# Reading a minibinder against RaiA, one mutant at a time

An arginine stands at the start of an exposed strand of RaiA, the ribosome-associated translation inhibitor of Flavobacteriia. That strand and a neighboring helix form the site for our 75-residue minibinder. All structures and binding outcomes here are computed, and none has been measured.

The target, possibly one domain of the full protein: MNVAVHSVHFKASNRLLAYVQSKVETVTKVSDRVNKATVFLRLDNNHMHENKIAEVCIYLPGREVVVKKEAKTFEKSVALAMEALHRIIKRNKGKYLSFKKR

The starting binder: DDLDRVADLAIALGFRPVLFYDDDRVTLRVADERNGIYAFFFVRRVGDRWRLYRRVRRRFRSRDELERYVRRALQ

Computed backbone of the complex, before any changes:
């Protein structure tokens, strides 16, 4: 699986990059149809103390999905994004199989 | 929920929609990329309910007026 991680206006440590890659790769546990993911990590200077933003972009059959989460740490915001993505993927997988054109 | 149904309709109409999930908002983009036209649909969480709000990129000019504004968002 191909994961691209971009940090905006800061330098992400190798430990953080490895964590993000490992966490995003868990999507393969819920789908074999996702081959690429793009992650943007950014700081939101105009918000409260939960300013570590993760945006995770993936491609599903028939649609693209982007999840944005905000937390006190990038590890947490990425984890929250992946939890949401897993739910979305599971919901769409069942629906896609049911409604696929014959 | 409501946006999932609009997205399914968009797929059936031959689009490839993008769904953006934020903490309190879901946005759906339906595009005719060949002609550079887009429609945006929102739901925002209000209490325990999701309310559909619409935002349009202006100047449709077909693909059947972005398939009748994606069939009036399920009317």
């Amino acid at each position: 699986m191909n994961v691209a991680v971009h940090s905006v206006h800061f330098k992400a440590s190798n430990r953080l990059l490895a964590y993000v890659q490992s966490k995003v790769e868990t999507v393969t546990k819920v789908s074999d149809r996702v081959n690429k993911a793009t992650v943007f990590l950014r700081l939101d200077n105009n918000h409260m103390h939960e300013n570590k933003i993760a945006e995770v972009c993936i491609y599903l059959p028939g649609r693209e999905v982007v999840v944005k989460k905000e937390a006190k740490t990038f590890e947490k915001s990425v984890a929250l994004a992946m939890e949401a993505l897993h739910r979305i993927i599971k919901r769409n997988k069942g629906k896609y199989l049911s409604f696929k054109k014959r | 929920d409501d946006l999932d149904r609009v997205a399914d309709l968009a797929i059936a109409l031959g689009f490839r929609p993008v769904l953006f999930y934020d903490d309190d908002r879901v946005t759906l983009r339906v595009a005719d990329e060949r002609n550079g036209i887009y429609a945006f649909f929102f739901v925002r969480r209000v209490g325990d309910r999701w309310r559909l709000y619409r935002r349009v990129r202006r100047r449709f000019r077909s693909r059947d007026e972005l398939e009748r504004y994606v069939r009036r968002a399920l009317q």

The binder's first strand pairs with the target's through backbone hydrogen bonds from P17, L19 and Y21 to target E64, V66 and K68. Its first helix offers aspartates to the target's arginine, R63, and to R91 and K95 of the target helix. Each mutant is made from the best binder so far, the incumbent, and compared with it.

## 1. D8G and P17K

Binder D8 forms salt bridges with target R63 and K95. P17, in the loop before the first strand, rests against target R63 and bonds to the backbone of E64. Do D8G and P17K make the binder stick better in the prediction?

No, predicted binding is far worse, and the complex cannot be modelled reliably. Glycine removes a charge and may loosen the helix, while lysine puts a positive charge near target R63. Either could be responsible.

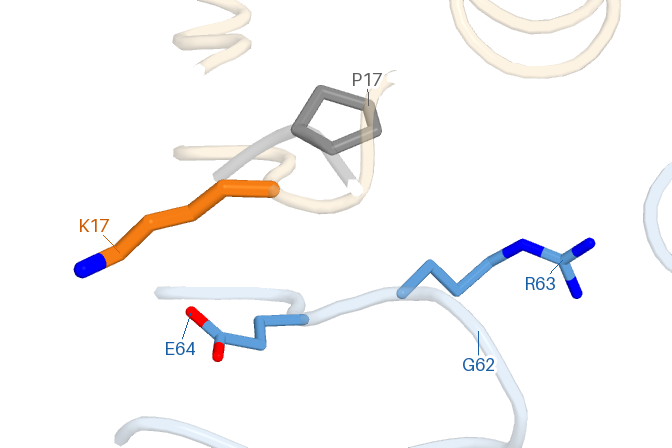
P17K beside target G62, R63 and E64, with the old side chain gray, the new one orange and target residues blue. Here and below, any dashes link polar atoms that lie close in one sampled model; the description keeps to bonds found in a majority of the models.

## 2. P17S

Now only the proline against target R63 changes. Is P17S bad news for predicted binding?

Yes, very bad news, and again no trustworthy pose emerges. Serine can make the same backbone bond, so the missing ring is the likely problem. Proline restricts the backbone and may hold the loop ready for strand pairing.

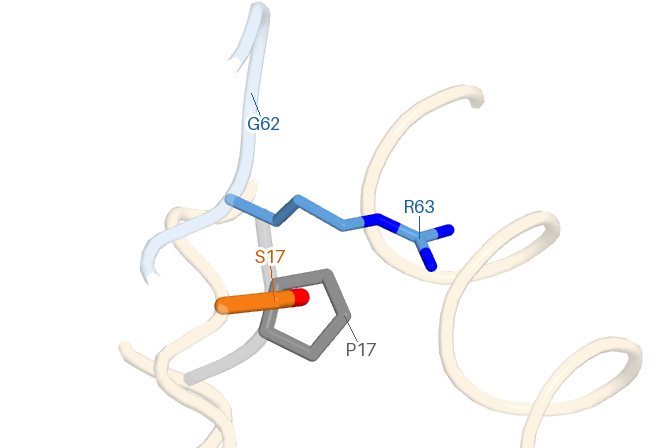
P17S near target G62 and R63.

## 3. R25I and D64R

Binder R25 lies in the second strand and binder D64 in a loop, and neither keeps contact with the target. Would R25I with D64R disrupt modelled binding?

No, the pair enhances it and becomes the incumbent. The new residues also stay clear of the target. P17 even slips away from target R63, and Y21 from target V67 and the K68 backbone, so the contacts do not explain the gain.

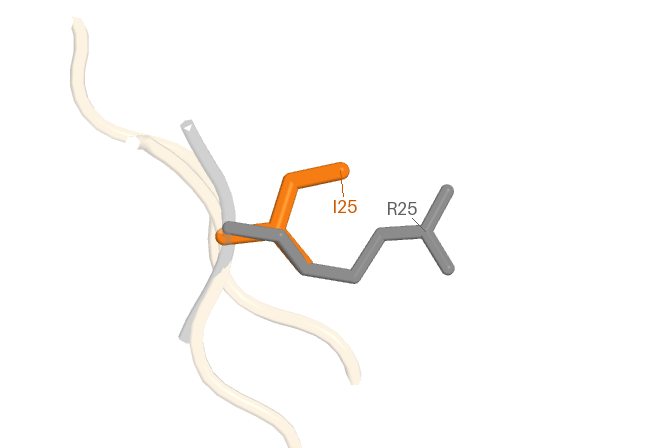
R25I, with the old binder laid onto the new pose and no target residue close enough to draw.

## 4. F20Y

F20, in the binder's pairing strand, leans on target V66. Can the F20Y mutant out-bind the incumbent in the model?

Yes, it can, and it takes over. Y20 still covers V66, but also lies against target E55 and K68 and hydrogen-bonds to E55. Binder Y21 recovers its lost contacts, and D22 gains a salt bridge with K68. The added hydroxyl probably suits this patch because it reaches a polar partner while the ring stays over the greasy valine.

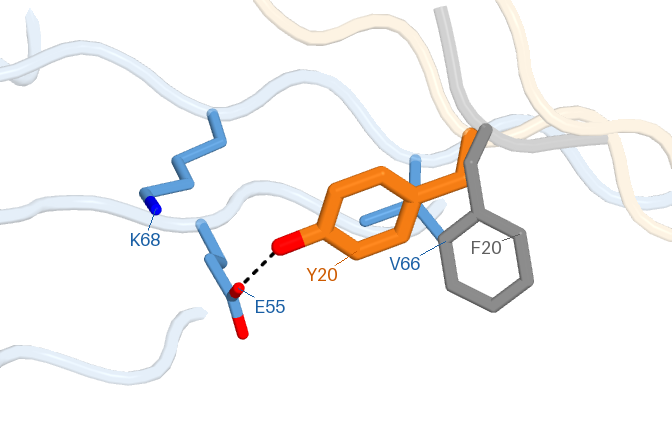
F20Y with target E55, V66 and K68.

## 5. R49E

R49, in the binder's fourth strand, has no lasting partner on the target. True or false: reversing its charge with R49E changes predicted binding very little?

False; it deteriorates. E49 finds no partner either, and binder R16 actually gains a salt bridge with target E64. The cause may lie within the binder, since the interface shows none.

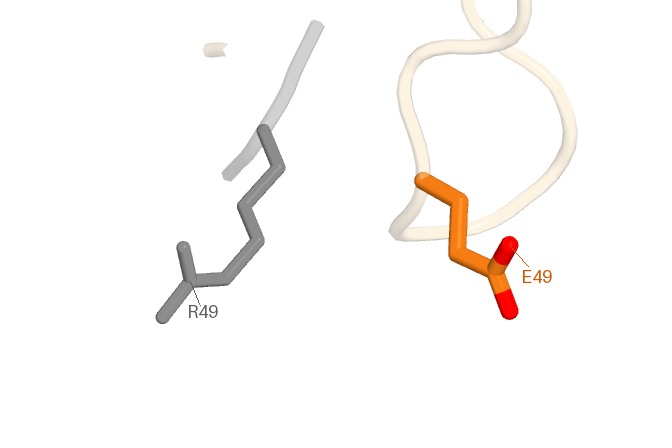
R49E, with the old binder overlaid on the new pose and no target residue in range.

## 6. A12S and A31F

These alanines sit in the binder's first helix and second strand, and neither engages the target. Going by predicted binding, would you keep or toss A12S with A31F?

Toss them, because it worsens. Neither replacement engages the target. Serine favors helices less than alanine does, and phenylalanine needs much more room, so either might disturb the fold.

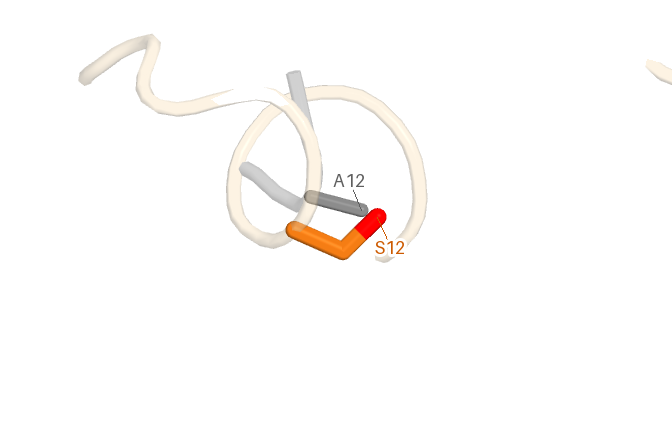
A12S, with no target residue near enough to show.

## 7. D1E, Y20T and D22L

In the incumbent, D1 forms a salt bridge with target R91, Y20 spans target E55, V66 and K68, and D22 pairs with the charge of K68. Do D1E, Y20T and D22L improve the computed grip?

No, they make it far worse. E1 lets go of R91, T20 reaches only V66, and L22 touches K68 without a charge to offer. P17 returns to target R63, but every mutated position has lost a polar interaction, and those losses plausibly add up.

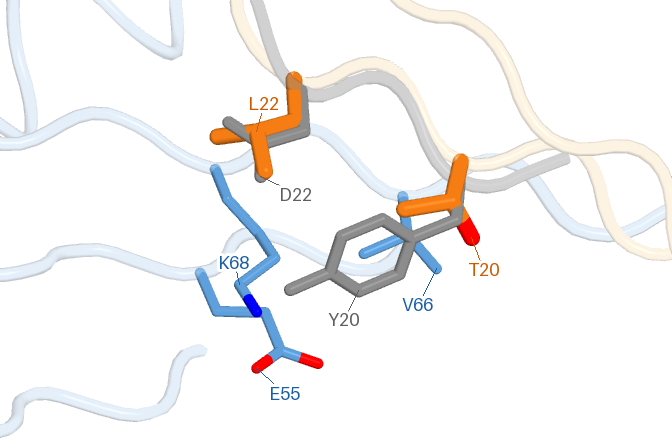
Y20T and D22L opposite target E55, V66 and K68.

## 8. N35R and R54G

Binder N35 is in a loop and R54 in the fourth strand, both without a regular target contact. Are N35R and R54G bad news for modelled binding?

Yes, it drops sharply, though neither new residue meets the target. Glycine tends to destabilize strands, which makes R54G a suspect, but this mutant cannot separate the two.

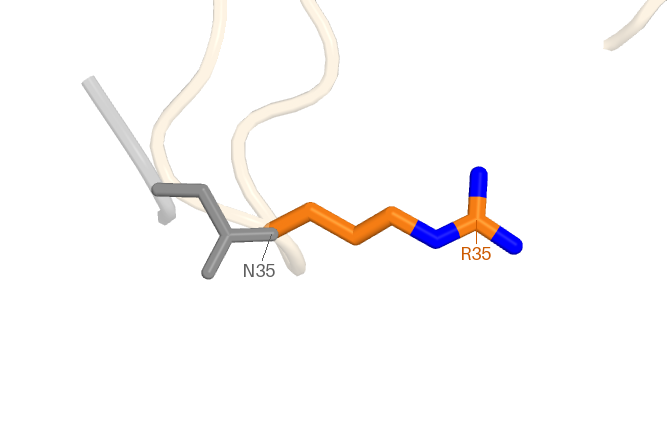
N35R, with no target residue within drawing distance.

## 9. D8E and I11W

On the binder's first helix, D8 bridges to target R63 and K95, while I11 nestles against target G62 and R63. Would D8E with I11W disrupt predicted binding?

Yes, it is weakened. E8 keeps only R63, and W11 only G62. Elsewhere, binder D4 and P17 pick up R63 and Y21 bonds to target R91, but Y20 no longer rests against target E55. The larger side chains seem to shift the fit despite preserving charge and hydrophobic character.

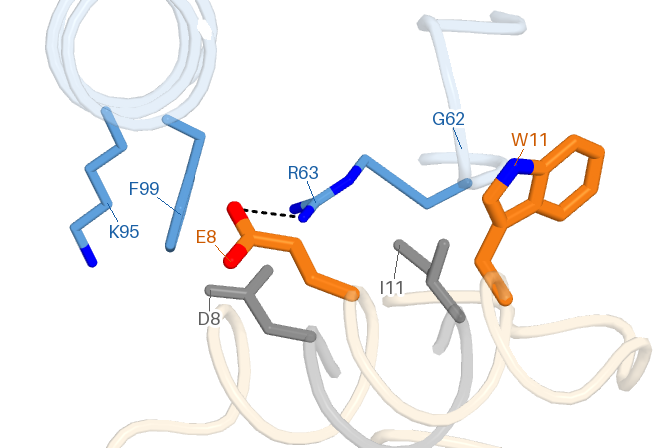
D8E and I11W among target G62, R63, K95 and F99.

## 10. A12S, F40P and R54G

A12, F40 and R54 belong to the binder's first helix, third strand and fourth strand, and none holds the target. Can a mutant with A12S, F40P and R54G out-bind the incumbent computationally?

No, it falls short. The replacements make no stable target contacts, although P17 regains target R63 and Y21 bonds to target R91. Proline and glycine are both poor strand formers, so a weaker binder sheet is a reasonable guess.

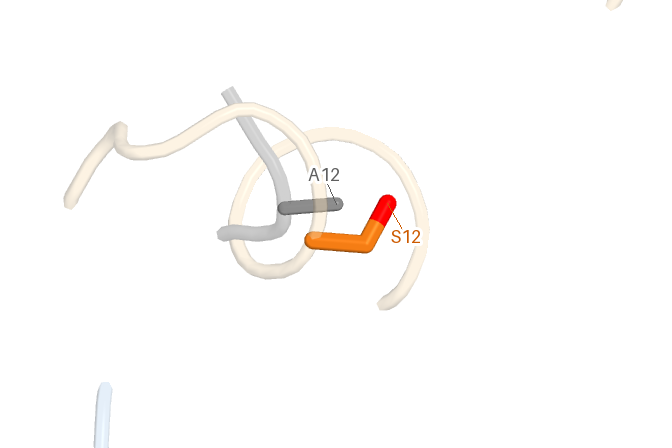
A12S, with no target residue close enough to appear.

## 11. Y21V

Binder Y21 lies against target V65, V67 and I88, and its backbone bonds to V66 and K68. True or false: Y21V changes predicted binding very little?

True, and the incumbent stays. V21 retains V67, I88 and the V66 bond. Binder L19 takes up V65 and D23 bridges to target K69, while Y20 loses target E55 and K68, and binder R45 nears the like-charged target R87. Gains and losses may cancel, with a compact, strand-favoring valine covering enough of the hydrophobic patch.

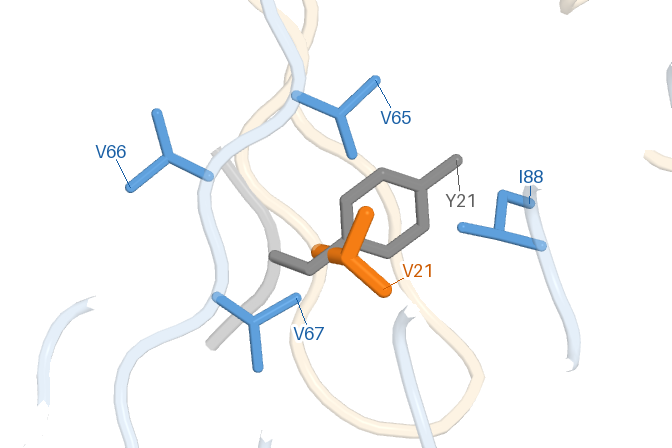
Y21V against target V65, V66, V67 and I88.

## 12. F40P and W50Y

These aromatic residues, in the binder's third and fourth strands, have no consistent contact with the target. On predicted binding, are F40P and W50Y worth keeping?

No, it worsens greatly. Neither new residue holds the target, and the P17 contact with target R63 and Y21 bond to target R91 reappear to no avail. Proline lacks the backbone NH used in sheet pairing, so F40P is the likelier culprit, though it is not tested alone.

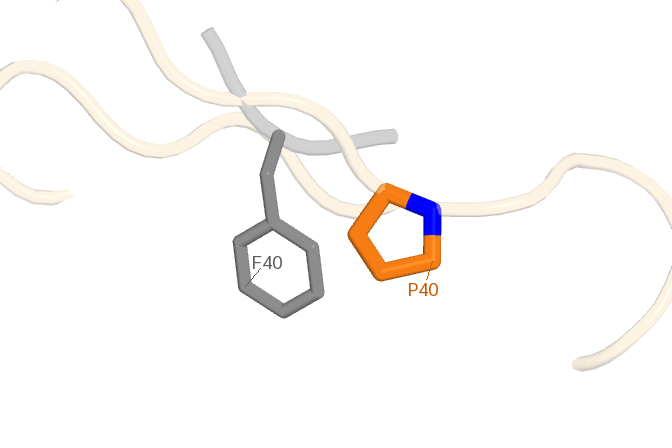
F40P, with the old binder superposed on the new pose and no target residue nearby.

## 13. N35R, I37N and W50Y

Binder N35 in its loop, I37 in the third strand and W50 in the fourth all stand apart from the target. Do N35R, I37N and W50Y make the modelled binder stick better?

Yes, they do, and this mutant becomes the incumbent. None gains a target contact, so the interface offers no explanation and the credit stays shared. Seeing N35R and W50Y succeed here does deepen suspicion of their earlier companions, R54G and F40P.

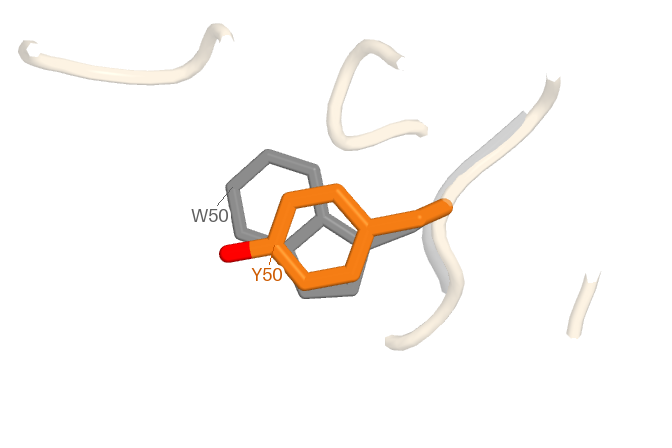
W50Y, with no target residue close enough to draw.

## 14. A12S, A31Y and R49E

We return to binder A12, A31 and R49, which still have no hold on the target. Are A12S, A31Y and R49E bad news for computed binding?

Yes, it suffers badly. The new residues remain off the interface, yet binder D1 loses target R91 and R16 loses target L60 and R63, while Y21 gains a bond to R91. The effect looks indirect. R49E is already predicted to hurt alone, and the others may add to the damage.

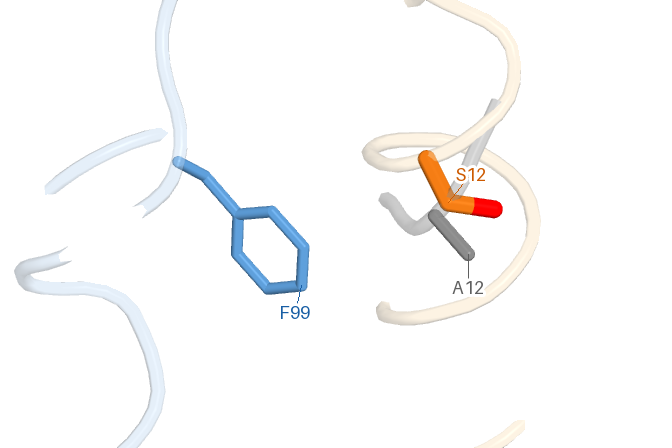
A12S near target F99, with the old binder laid onto the new pose.

## 15. R16A

Binder R16, in the loop beside P17, hydrogen-bonds to the backbone of target L60 and lies along G62 and R63. Would R16A disrupt predicted binding?

No, it looks undisturbed, and the incumbent remains. A16 merely grazes G62. Arginine's contacts apparently bring little net benefit, perhaps because they require pinning a flexible, positive side chain beside another arginine.

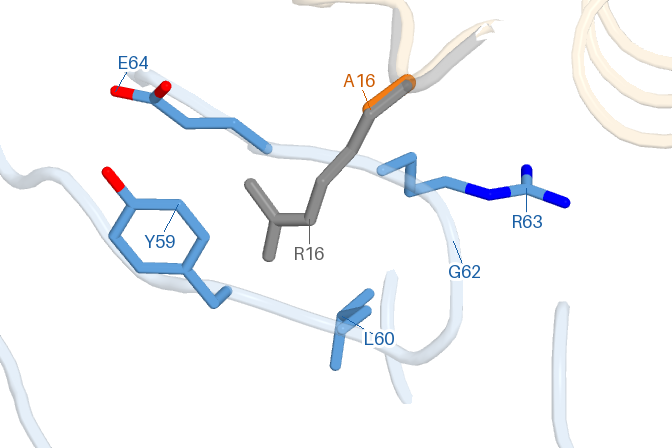
R16A with target Y59, L60, G62, R63 and E64.

## 16. P17N, L19Y and Y21D

These binder positions supply the backbone bonds to target E64, V66 and K68, and Y21 also covers target V65, V67 and I88. Can the P17N, L19Y and Y21D mutant out-bind the incumbent in the prediction?

No, it falls far short, with no dependable placement on the target. Losing the proline could suffice, as P17S suggests. Aspartate would also put a charge against a hydrophobic patch, and the role of L19Y cannot be separated.

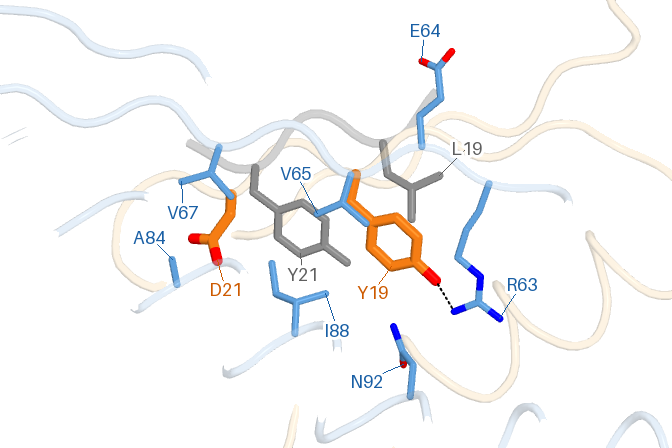
Y21D and L19Y with target R63, E64, V65, V67, A84, I88 and N92.

## 17. Y20E

Binder Y20 hydrogen-bonds to target E55 and stretches across V66 and K68. True or false: Y20E changes modelled binding very little?

False; it deteriorates. E20 still touches V66 but sits close to the like charge of E55, and binder D22 no longer nestles against K68. Repulsion and the loss of the ring probably both contribute.

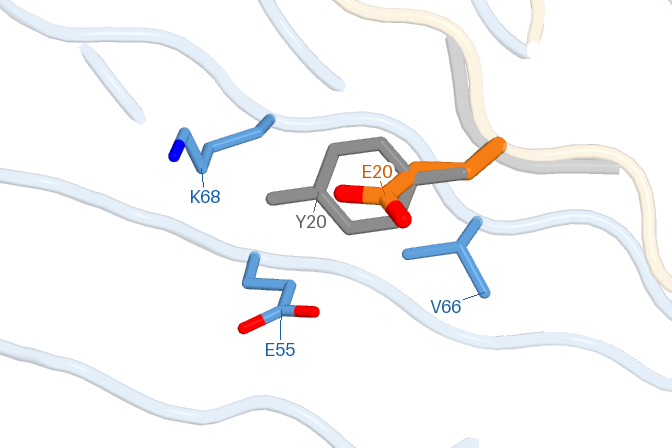
Y20E facing target E55, V66 and K68.

## 18. Y21M

Binder Y21 again covers target V65, V67 and I88, with backbone bonds to V66 and K68. Judging by predicted binding, should we keep or toss Y21M?

Toss it, as the decline is large. M21 keeps that patch and adds target A84, but loses the K68 bond, and binder D22 releases K68 too. New contacts from binder R16, D23 and Y50 to target E64, K69 and R91, respectively, do not compensate. Valine also loses the backbone bond yet ties, so flexible methionine may simply support the strand less well.

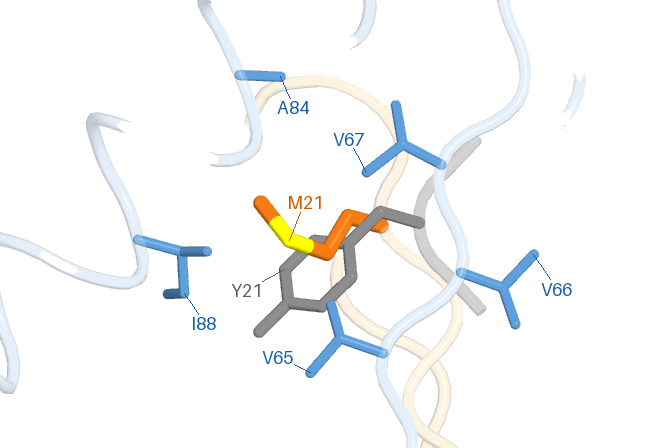
Y21M against target V65, V66, V67, A84 and I88.

## 19. R16Y, Y21I and D22W

Binder R16 contacts target L60, G62 and R63, Y21 covers the hydrophobic patch, and D22 forms a salt bridge with target K68. Do R16Y, Y21I and D22W strengthen predicted binding?

No, they weaken it greatly. Y16 lies along target G62, R63 and E64 and bonds to the R63 backbone. I21 keeps its backbone bonds, V67 and I88, while W22 touches K68 without a salt bridge. Binder D1 and D4 lose target R91, and D8 trades target K95 for K100. The disrupted charge pairs may explain the drop, but no single mutation can be blamed.

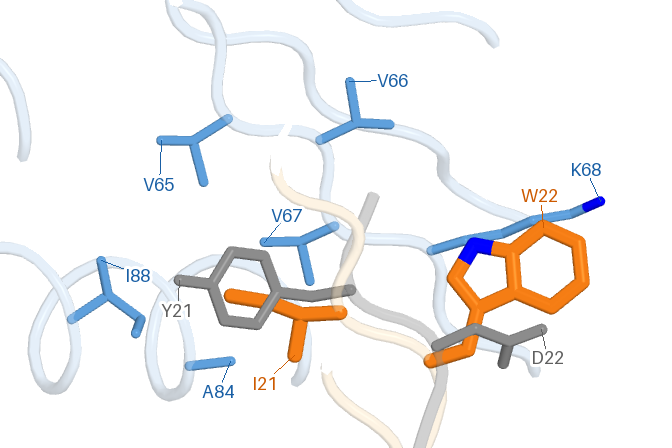
Y21I and D22W with target V65, V66, V67, K68, A84 and I88.

## What this target wants

The best design is mutant 13, carrying F20Y, R25I, N35R, I37N, W50Y and D64R: DDLDRVADLAIALGFRPVLYYDDDIVTLRVADERRGNYAFFFVRRVGDRYRLYRRVRRRFRSRRELERYVRRALQ

It is predicted to bind far better than the start, with a confidently modelled interface. Of its mutations, only F20Y touches the target.

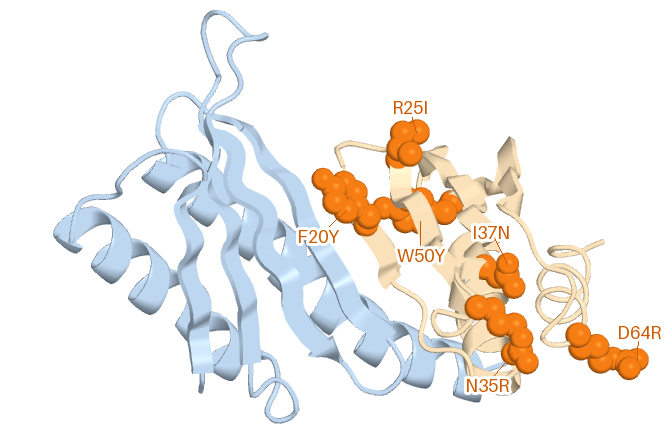
The final complex, with the target pale blue, the binder pale orange and side chains that differ from the start as orange spheres.

The predictions favor a binder strand paired with target E64 through K68 and preceded by proline at binder position 17. At position 20 they favor tyrosine, whose ring covers target V66 while its hydroxyl reaches E55. Position 21 suits tyrosine or valine against target V67 and I88, but not methionine. Position 16 tolerates alanine.

Around that strand, the favored design keeps aspartates at binder positions 1 and 4 for target R91, at 8 for R63 and K95, and at 22 for K68, with I11 against G62 and R63. Evidence for these is less direct, since they change only alongside other mutations or not at all.

The predictions argue against replacing P17, placing an acid opposite target E55, or making the R49E charge reversal. More tentatively, they disfavor proline or glycine in the binder's supporting strands, and serine at 12 combined with an aromatic at 31. Extra contacts alone are a poor guide to predicted binding here, and residues that never touch RaiA can move it in either direction.